# Side-chain swaps in a nanobody against a YolD-like protein

The starting design is a nanobody that sits against the strands of a YolD-like family protein from Paracholeplasma, with its CDR3 loop alongside the target's C-terminal tail. All structures and binding effects described here come from computation rather than measurement.

Target sequence: MSKYVDRGIIKWSPFDGLAGFNDMFTELRNRLTRMDKPILLDDRLEELDLALQNASENNQQVLIEYYYDGHVRYTEGTILKIDRIHHRILMDTKQTLGIEDILNIHEIQAE

Starting nanobody: QVQLQESGGGLVQPGGSLRLSCAASGTSSRSYLMGWYRQAPGKERELVASITLGGSADYAESVEGRFTISRDNVKNTLYLQMNSLKPEDTAMYYCRDVIRNSWGQGTQVTVSS

Computed backbone of the complex, before any changes:
Amino acid sequence: MSKYVDRGIIKWSPFDGLAGFNDMFTELRNRLTRMDKPILLDDRLEELDLALQNASENNQQVLIEYYYDGHVRYTEGTILKIDRIHHRILMDTKQTLGIEDILNIHEIQAE
Amino acid sequence: QVQLQESGGGLVQPGGSLRLSCAASGTSSRSYLMGWYRQAPGKERELVASITLGGSADYAESVEGRFTISRDNVKNTLYLQMNSLKPEDTAMYYCRDVIRNSWGQGTQVTVSS
Repeated sequence: MSKYVDRGIIKWSPFDGLAGFNDMFTELRNRLTRMDKPILLDDRLEELDLALQNASENNQQVLIEYYYDGHVRYTEGTILKIDRIHHRILMDTKQTLGIEDILNIHEIQAE
Repeated sequence: QVQLQESGGGLVQPGGSLRLSCAASGTSSRSYLMGWYRQAPGKERELVASITLGGSADYAESVEGRFTISRDNVKNTLYLQMNSLKPEDTAMYYCRDVIRNSWGQGTQVTVSS
């Protein structure tokens, strides 16, 4: 077997002080909690596509669950545009998300 | 309707700690995503931390490493442990059930010498 270098090992810098120490802990936690991208079945992908289209057409406030850099993230807003040629959406916050990275969408209830 | 009630705010010196609590009542169903938000005078309300029903947490960059969000799904209570507090953490802190879009009344946190 070839020897594997474990990317989870953290090297402490003696110069970072307390602020640098907190940054190091945050980076370690992010590396230790990384997960592979969830795989969605075809029926689920079709349901998501329909939900995205409906939310965009109705200007619904939504919470979008998406995969980014080893983690599941959340963003909320309305969908301004669905770009099916480039397979991404544009949120009212100017954030763009790849459709393939979207895991779930929820309608946020009106106040 | 879900009702949210925060507690645990107060006055603390820089470097100190506080633990905020948020009790949910008025519904039996557990919230999919809960969050802590804060609003300082003259600023927009911002997300501080969020946590899913399954315990997966996310943090604003400004508080990561210092704050810890947690939830007790049996008691329907949300917590925010705040360590190494700085004057810029001074704000009204709100609990939110994100999907239901329900907000608490807020608890004041003041970090001052």

Numbering is sequential along each chain, not an antibody scheme, and residues belong to the nanobody unless labelled as the target's. Tyr32 and Leu33 in CDR1, Thr52 in CDR2, and Val98 and Ile99 in CDR3 cover a patch formed by target Leu63, Tyr74 and His106. Around it, Arg96 pairs with target Glu76, Asn101 meets the tail, and framework Glu64 rests on the helix bearing target Thr26. Each design below derives from the best so far, called the parent.

## Gly for Ile99, Phe for Arg100

The first design has glycine in place of Ile99 and phenylalanine in place of Arg100. Ile99 lies against target Leu63 and His106 and shares a backbone hydrogen bond with target Gln109, which Arg100 only grazes. Predicted affinity is far lower. No reliable pose emerges; glycine may sacrifice packing and loosen the loop, although the swaps are not separated.

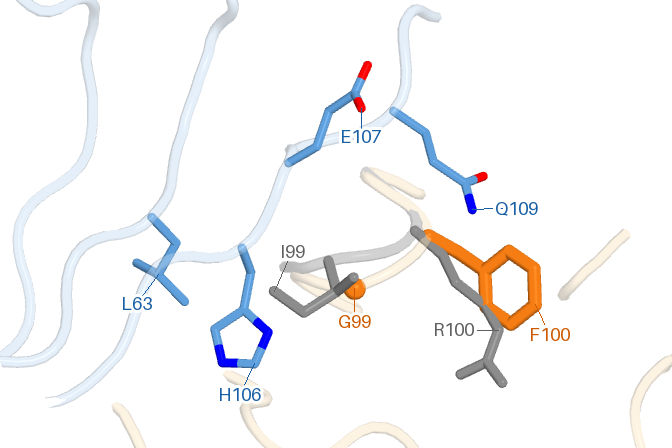
Gly99 and Phe100 overlaid on the parent's pose near target Leu63, His106 and Gln109, with old side chains gray, new ones orange and target residues blue. Here and below, any dashes link polar atoms that lie close in one sampled model; only those that persist from model to model count as bonds in the text.

## Ser for Tyr59, Arg for Asn101

Serine in place of Tyr59 accompanies arginine in place of Asn101. Tyr59 has no lasting contact, whereas Asn101 touches target Ile108 and hydrogen-bonds to the backbone of target Gln109. The calculation strongly disfavors the pair. The binder's placement becomes uncertain, perhaps because arginine is too long to reproduce asparagine's bond.

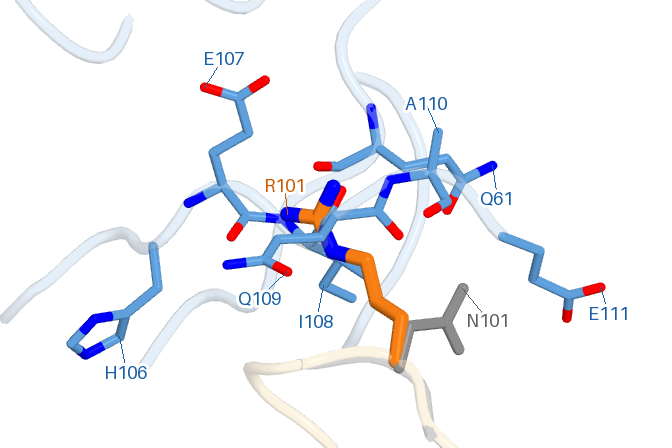
Arg101 overlaid on the parent's pose near target Ile108 and Gln109.

## His for Asp58, Phe for Tyr59

CDR2 receives histidine in place of Asp58, which brushes target Arg73, and phenylalanine in place of the noncontacting Tyr59. This design is predicted to bind much worse. It yields no dependable pose, and the parent's sparse contacts here do not explain the loss.

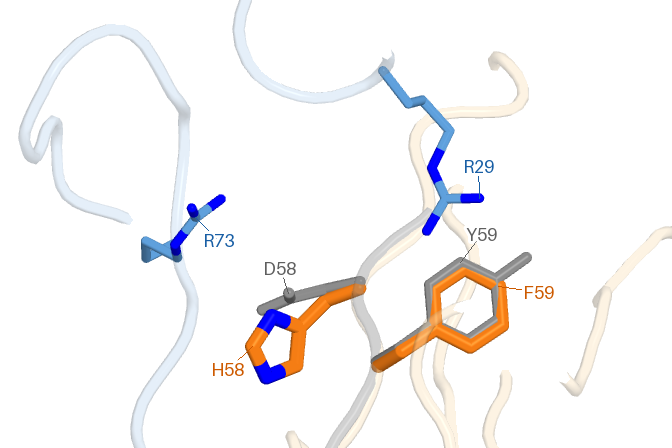
His58 and Phe59 overlaid on the parent's pose near target Arg29 and Arg73.

## Phe for Tyr32, Ser for Tyr59

Here phenylalanine in place of Tyr32 joins serine in place of Tyr59. Of the old residues, only Tyr32 engages, hydrogen-bonding to target Glu65 and leaning on target Tyr74 and His106. Predicted affinity is about the same, and the parent stays. Phe32 lacks the hydrogen bond but meets target Leu63 and Tyr74, while Leu33 loses the latter. The new packing may offset these losses. Ser59 remains out of contact, and its apparent tolerance points to Arg101 as the earlier liability.

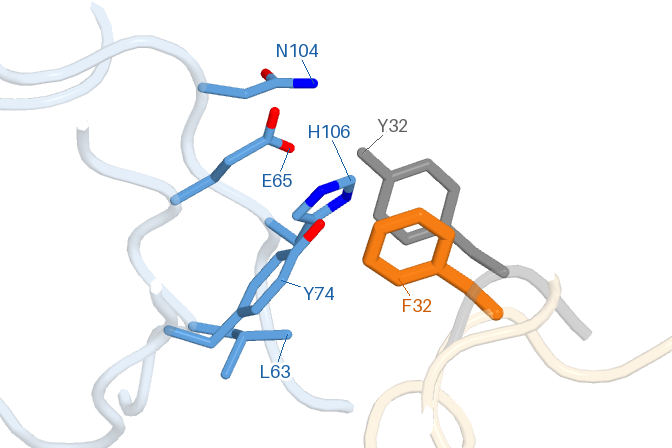
Phe32 among target Leu63, Glu65, Tyr74 and His106.

## Glu for Thr52, Gln for Arg96

This design carries glutamate in place of Thr52, which rests on target Tyr74, and glutamine in place of Arg96, the salt-bridge partner of target Glu76. It is heavily disfavored by the calculation. No pose can be trusted, but losing a positive charge and adding a negative one plausibly suits this glutamate-bearing surface poorly.

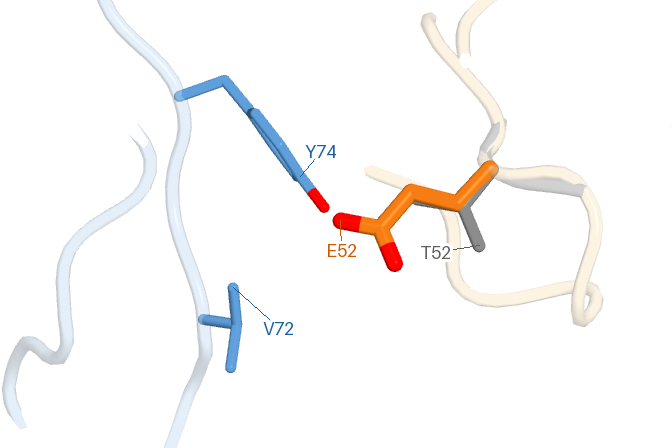
Glu52 overlaid on the parent's pose near target Val72 and Tyr74.

## Trp for Asn101

Tryptophan in place of Asn101 is a lone swap at the contact with target Ile108 and Gln109. The result is predicted to bind far worse. With no clear pose, the likely reading is that a bulky ring cannot stand in for a small amide against the tail's backbone.

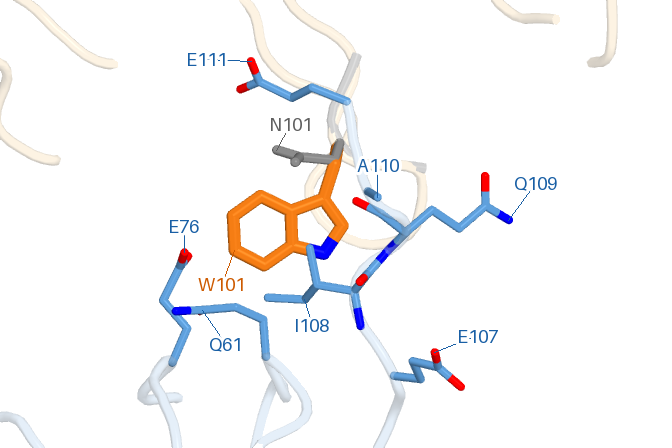
Trp101 overlaid on the parent's pose near target Ile108 and Gln109.

## Met for Val98, Leu for Ile99

Methionine in place of Val98 comes with leucine in place of Ile99. Both old residues touch target Leu63, and Ile99 also engages target His106 and Gln109. Predicted affinity is much lower. The complex is poorly defined; since both swaps remain hydrophobic, size or shape at either position may be responsible.

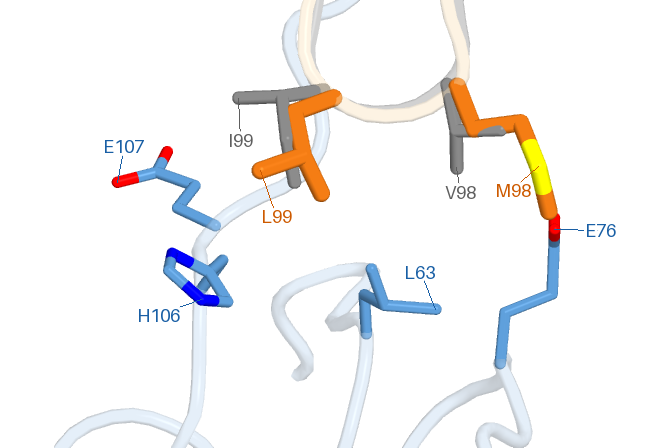
Met98 and Leu99 overlaid on the parent's pose near target Leu63 and His106.

## Ile for Leu33, Ser for Arg100

The next design puts isoleucine in place of Leu33, which contacts target Leu63 and Tyr74, and serine in place of Arg100, which skims target Gln109. The calculation shows no real preference, so neither swap is kept. The binder shifts, with Ile33 and Ser100 only grazing those same partners. Arginine therefore seems dispensable at position 100.

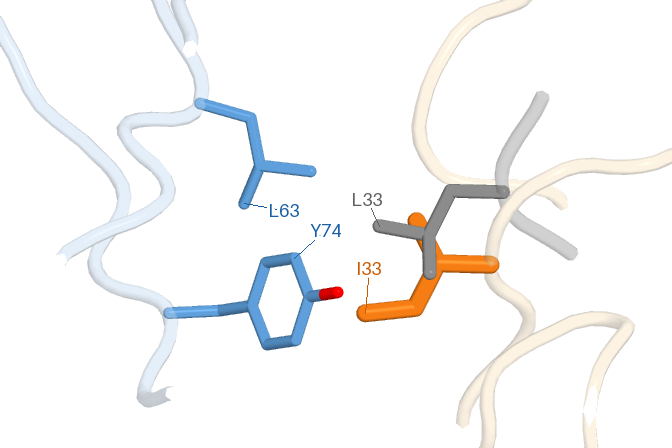
Ile33 beside target Leu63 and Tyr74.

## Lys for Arg100

Lysine in place of Arg100 retains the positive charge at the marginal contact with target Gln109. Predicted affinity is essentially unchanged, and the parent stands. Although the pose moves, lysine touches just as lightly, as expected of a peripheral position.

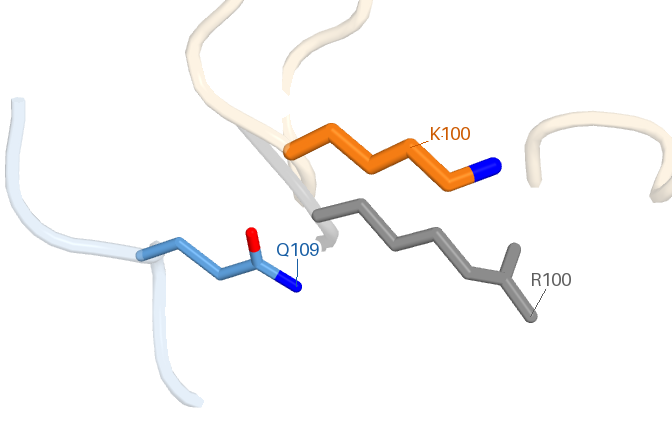
Lys100 beside target Gln109.

## His for Arg96 and Arg100

With histidine in place of both Arg96 and Arg100, this design alters the salt bridge to target Glu76 and the faint contact with target Gln109. It is predicted to bind far worse. No convincing pose is found. Given the tolerance at position 100, the likelier cause is position 96, where a shorter, mostly neutral histidine would pair poorly with glutamate.

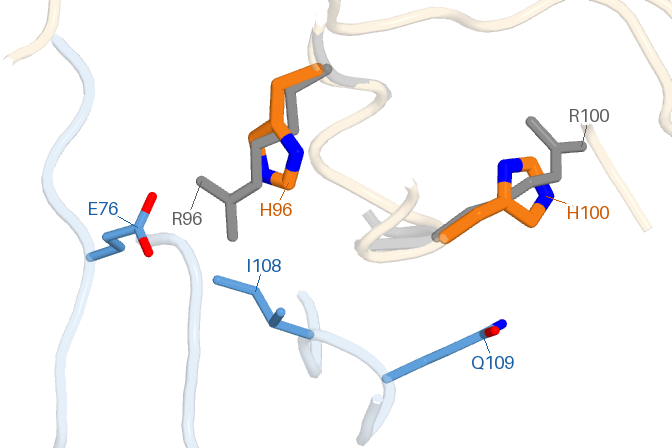
His96 and His100 overlaid on the parent's pose near target Glu76 and Gln109.

## Tyr for Val98, Lys for Asn101

Tyrosine in place of Val98 and lysine in place of Asn101 change the contacts with target Leu63 and the tail, respectively. The calculation disfavors this design by a wide margin. Its pose is unresolved. The loss fits the other replacements of Asn101, though crowding at position 98 could contribute.

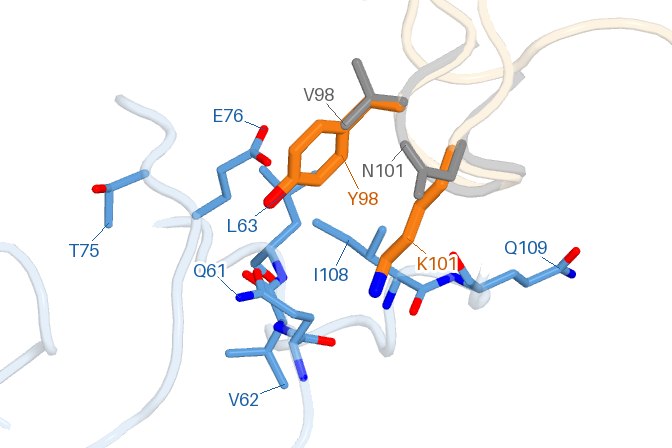
Tyr98 and Lys101 overlaid on the parent's pose near target Leu63, Ile108 and Gln109.

## Met for Leu33, Gln for Asp58

The starting design, still the parent, now takes methionine in place of Leu33 and glutamine in place of Asp58. Leu33 lies on target Leu63 and Tyr74, while Asp58 scarcely reaches target Arg73. Predicted affinity is far higher, and this design becomes the parent.

Met33 keeps leucine's partners, and Gln58 both presses against target Tyr74 and hydrogen-bonds to its backbone. Tyr32 gains contact with target Leu63 as Val98 loses it. Glutamine's longer reach and amide offer a plausible explanation, but flexible methionine may also improve the fit.

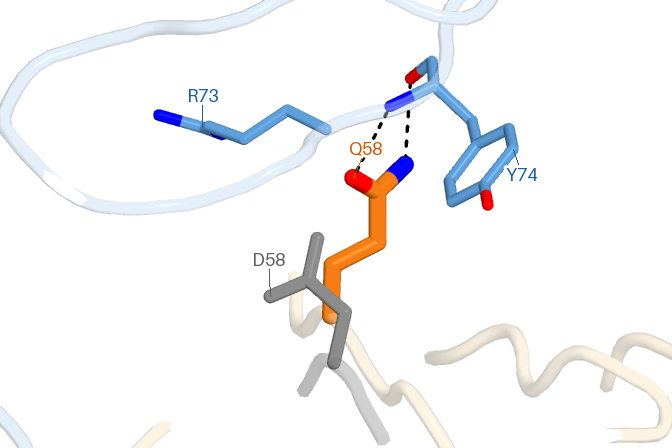
Gln58 beside target Arg73 and Tyr74.

## Asp for Leu53, Arg for Ser56

Aspartate in place of Leu53 is paired with arginine in place of Ser56. Leu53 makes no persistent contact, and Ser56 only brushes target Val72 and Tyr74. The design is predicted to bind better, and both swaps are carried forward. Arg56 lies against both of serine's neighbors, Asp53 stays unengaged, and Tyr32 loses contact with target Tyr74. Arginine's long side chain may cover this nonpolar surface more fully, though its effect is not isolated.

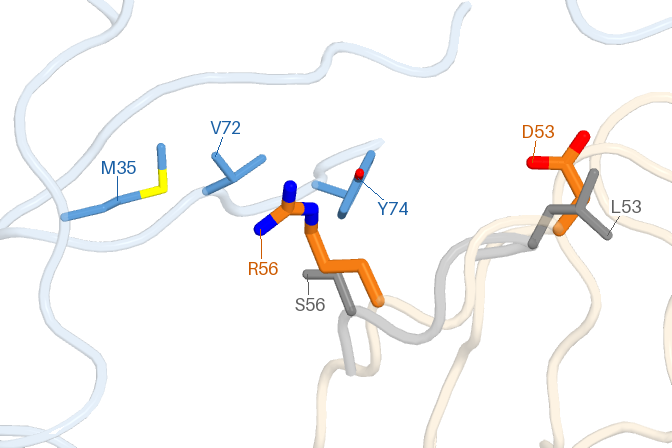
Arg56 and Asp53 with target Met35, Val72 and Tyr74.

## Leu for Ile99

Leucine in place of Ile99 now appears alone, at the contact with target Leu63, His106 and Gln109. The calculation favors it, making this the new parent. Leu99 retains the same packing partners and backbone hydrogen bond, so the contacts do not explain the gain; its different branching may fit more comfortably. Suspicion for the earlier paired loss falls on Met98, although the parent has also changed since then.

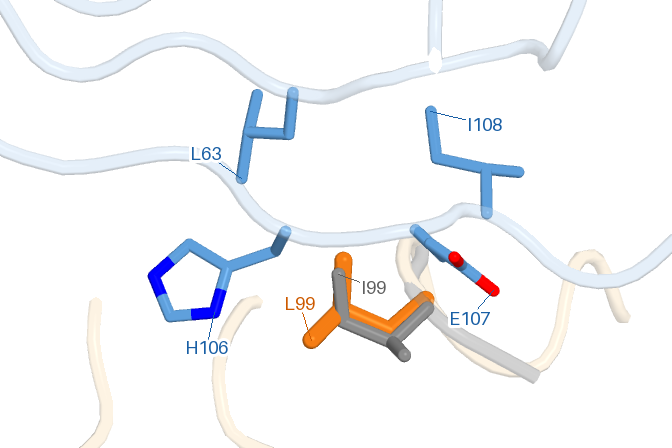
Leu99 beside target Leu63 and His106.

## Pro for Tyr32

Proline in place of Tyr32 exchanges a residue that now touches target Leu63 and His106 and hydrogen-bonds to target Glu65. Predicted affinity is lower, and the parent is retained. Pro32 makes no stable contact, probably for lack of reach, and the return of Val98 to target Leu63 apparently does not compensate.

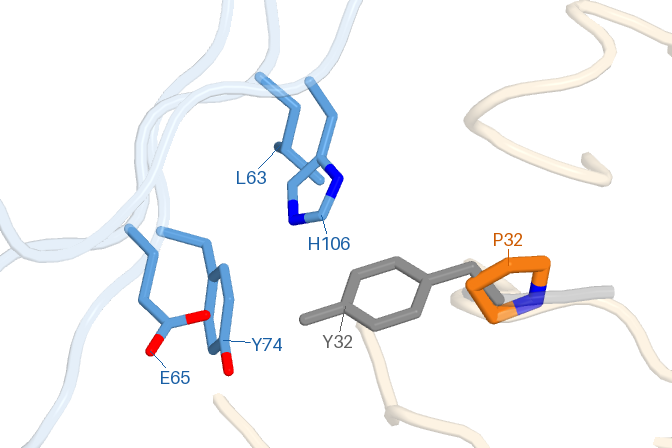
Pro32 with target Leu63, Glu65 and His106.

## Val for Tyr32, Ser for Thr52

Valine in place of Tyr32 is combined with serine in place of Thr52. The tyrosine meets target Leu63, Glu65 and His106, and the threonine meets target Tyr74. This design is predicted to bind much worse and is set aside. Val32 hardly reaches target His106, Ser52 keeps threonine's contact, and Val98 picks up target Ile108. Loss of the aromatic ring is the likelier cause, though serine may contribute.

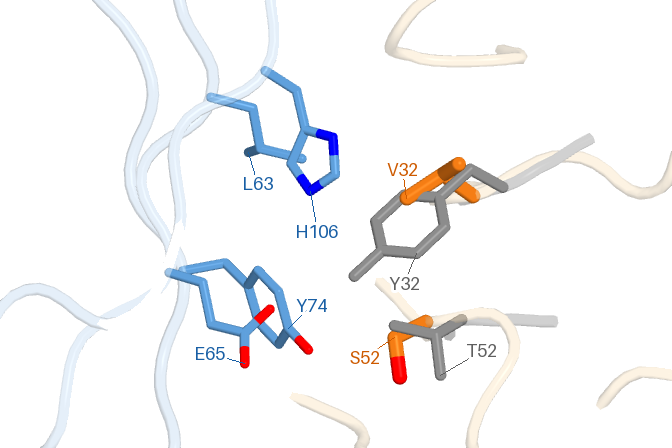
Val32 and Ser52 with target Leu63, Glu65, Tyr74 and His106.

## The combined swaps and what the target favors

The best design overall carries Met33, Asp53, Arg56, Gln58 and Leu99. It is predicted to bind far better than the start, with a confidently modelled interface.

Final nanobody: QVQLQESGGGLVQPGGSLRLSCAASGTSSRSYMMGWYRQAPGKERELVASITDGGRAQYAESVEGRFTISRDNVKNTLYLQMNSLKPEDTAMYYCRDVLRNSWGQGTQVTVSS

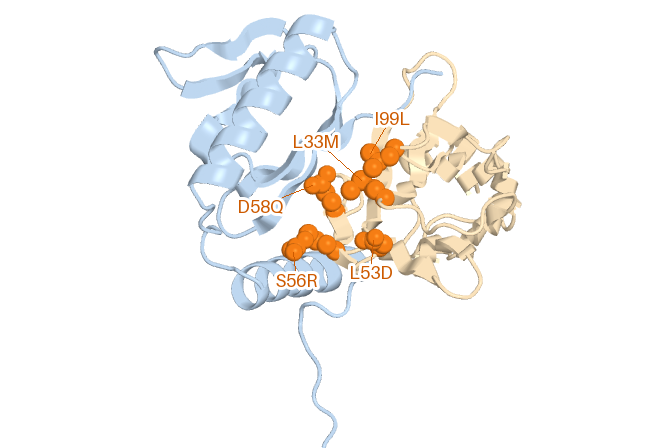
The final complex, with the target pale blue, the binder pale orange and side chains that differ from the start as orange spheres.

The predictions favor close, largely nonpolar coverage of target Leu63, Tyr74 and His106. That means an aromatic ring at position 32, whose hydroxyl seems optional, leucine at 99, and the small Thr52. Methionine at 33 is favored together with glutamine at 58, whose amide suits the backbone of target Tyr74. Arginine at 56, favored alongside Asp53, extends the coverage to target Val72.

Around this patch, the predictions favor keeping the polar anchors: Arg96 against target Glu76, and both Asn101 and the backbone of residue 99 against the backbone of target Gln109. In the final model, the framework also hydrogen-bonds through Tyr37 to target Glu76 and through the Gly65 backbone to target Asn22, while Glu64 rests on target Thr26. Position 100 tolerates lysine or serine.

The swaps to avoid are long or bulky residues at 101 and small, nonaromatic ones at 32. On the weaker evidence of paired swaps, the predictions also disfavor replacing Arg96, enlarging Val98, and introducing Gly99, Glu52 or His58 with Phe59.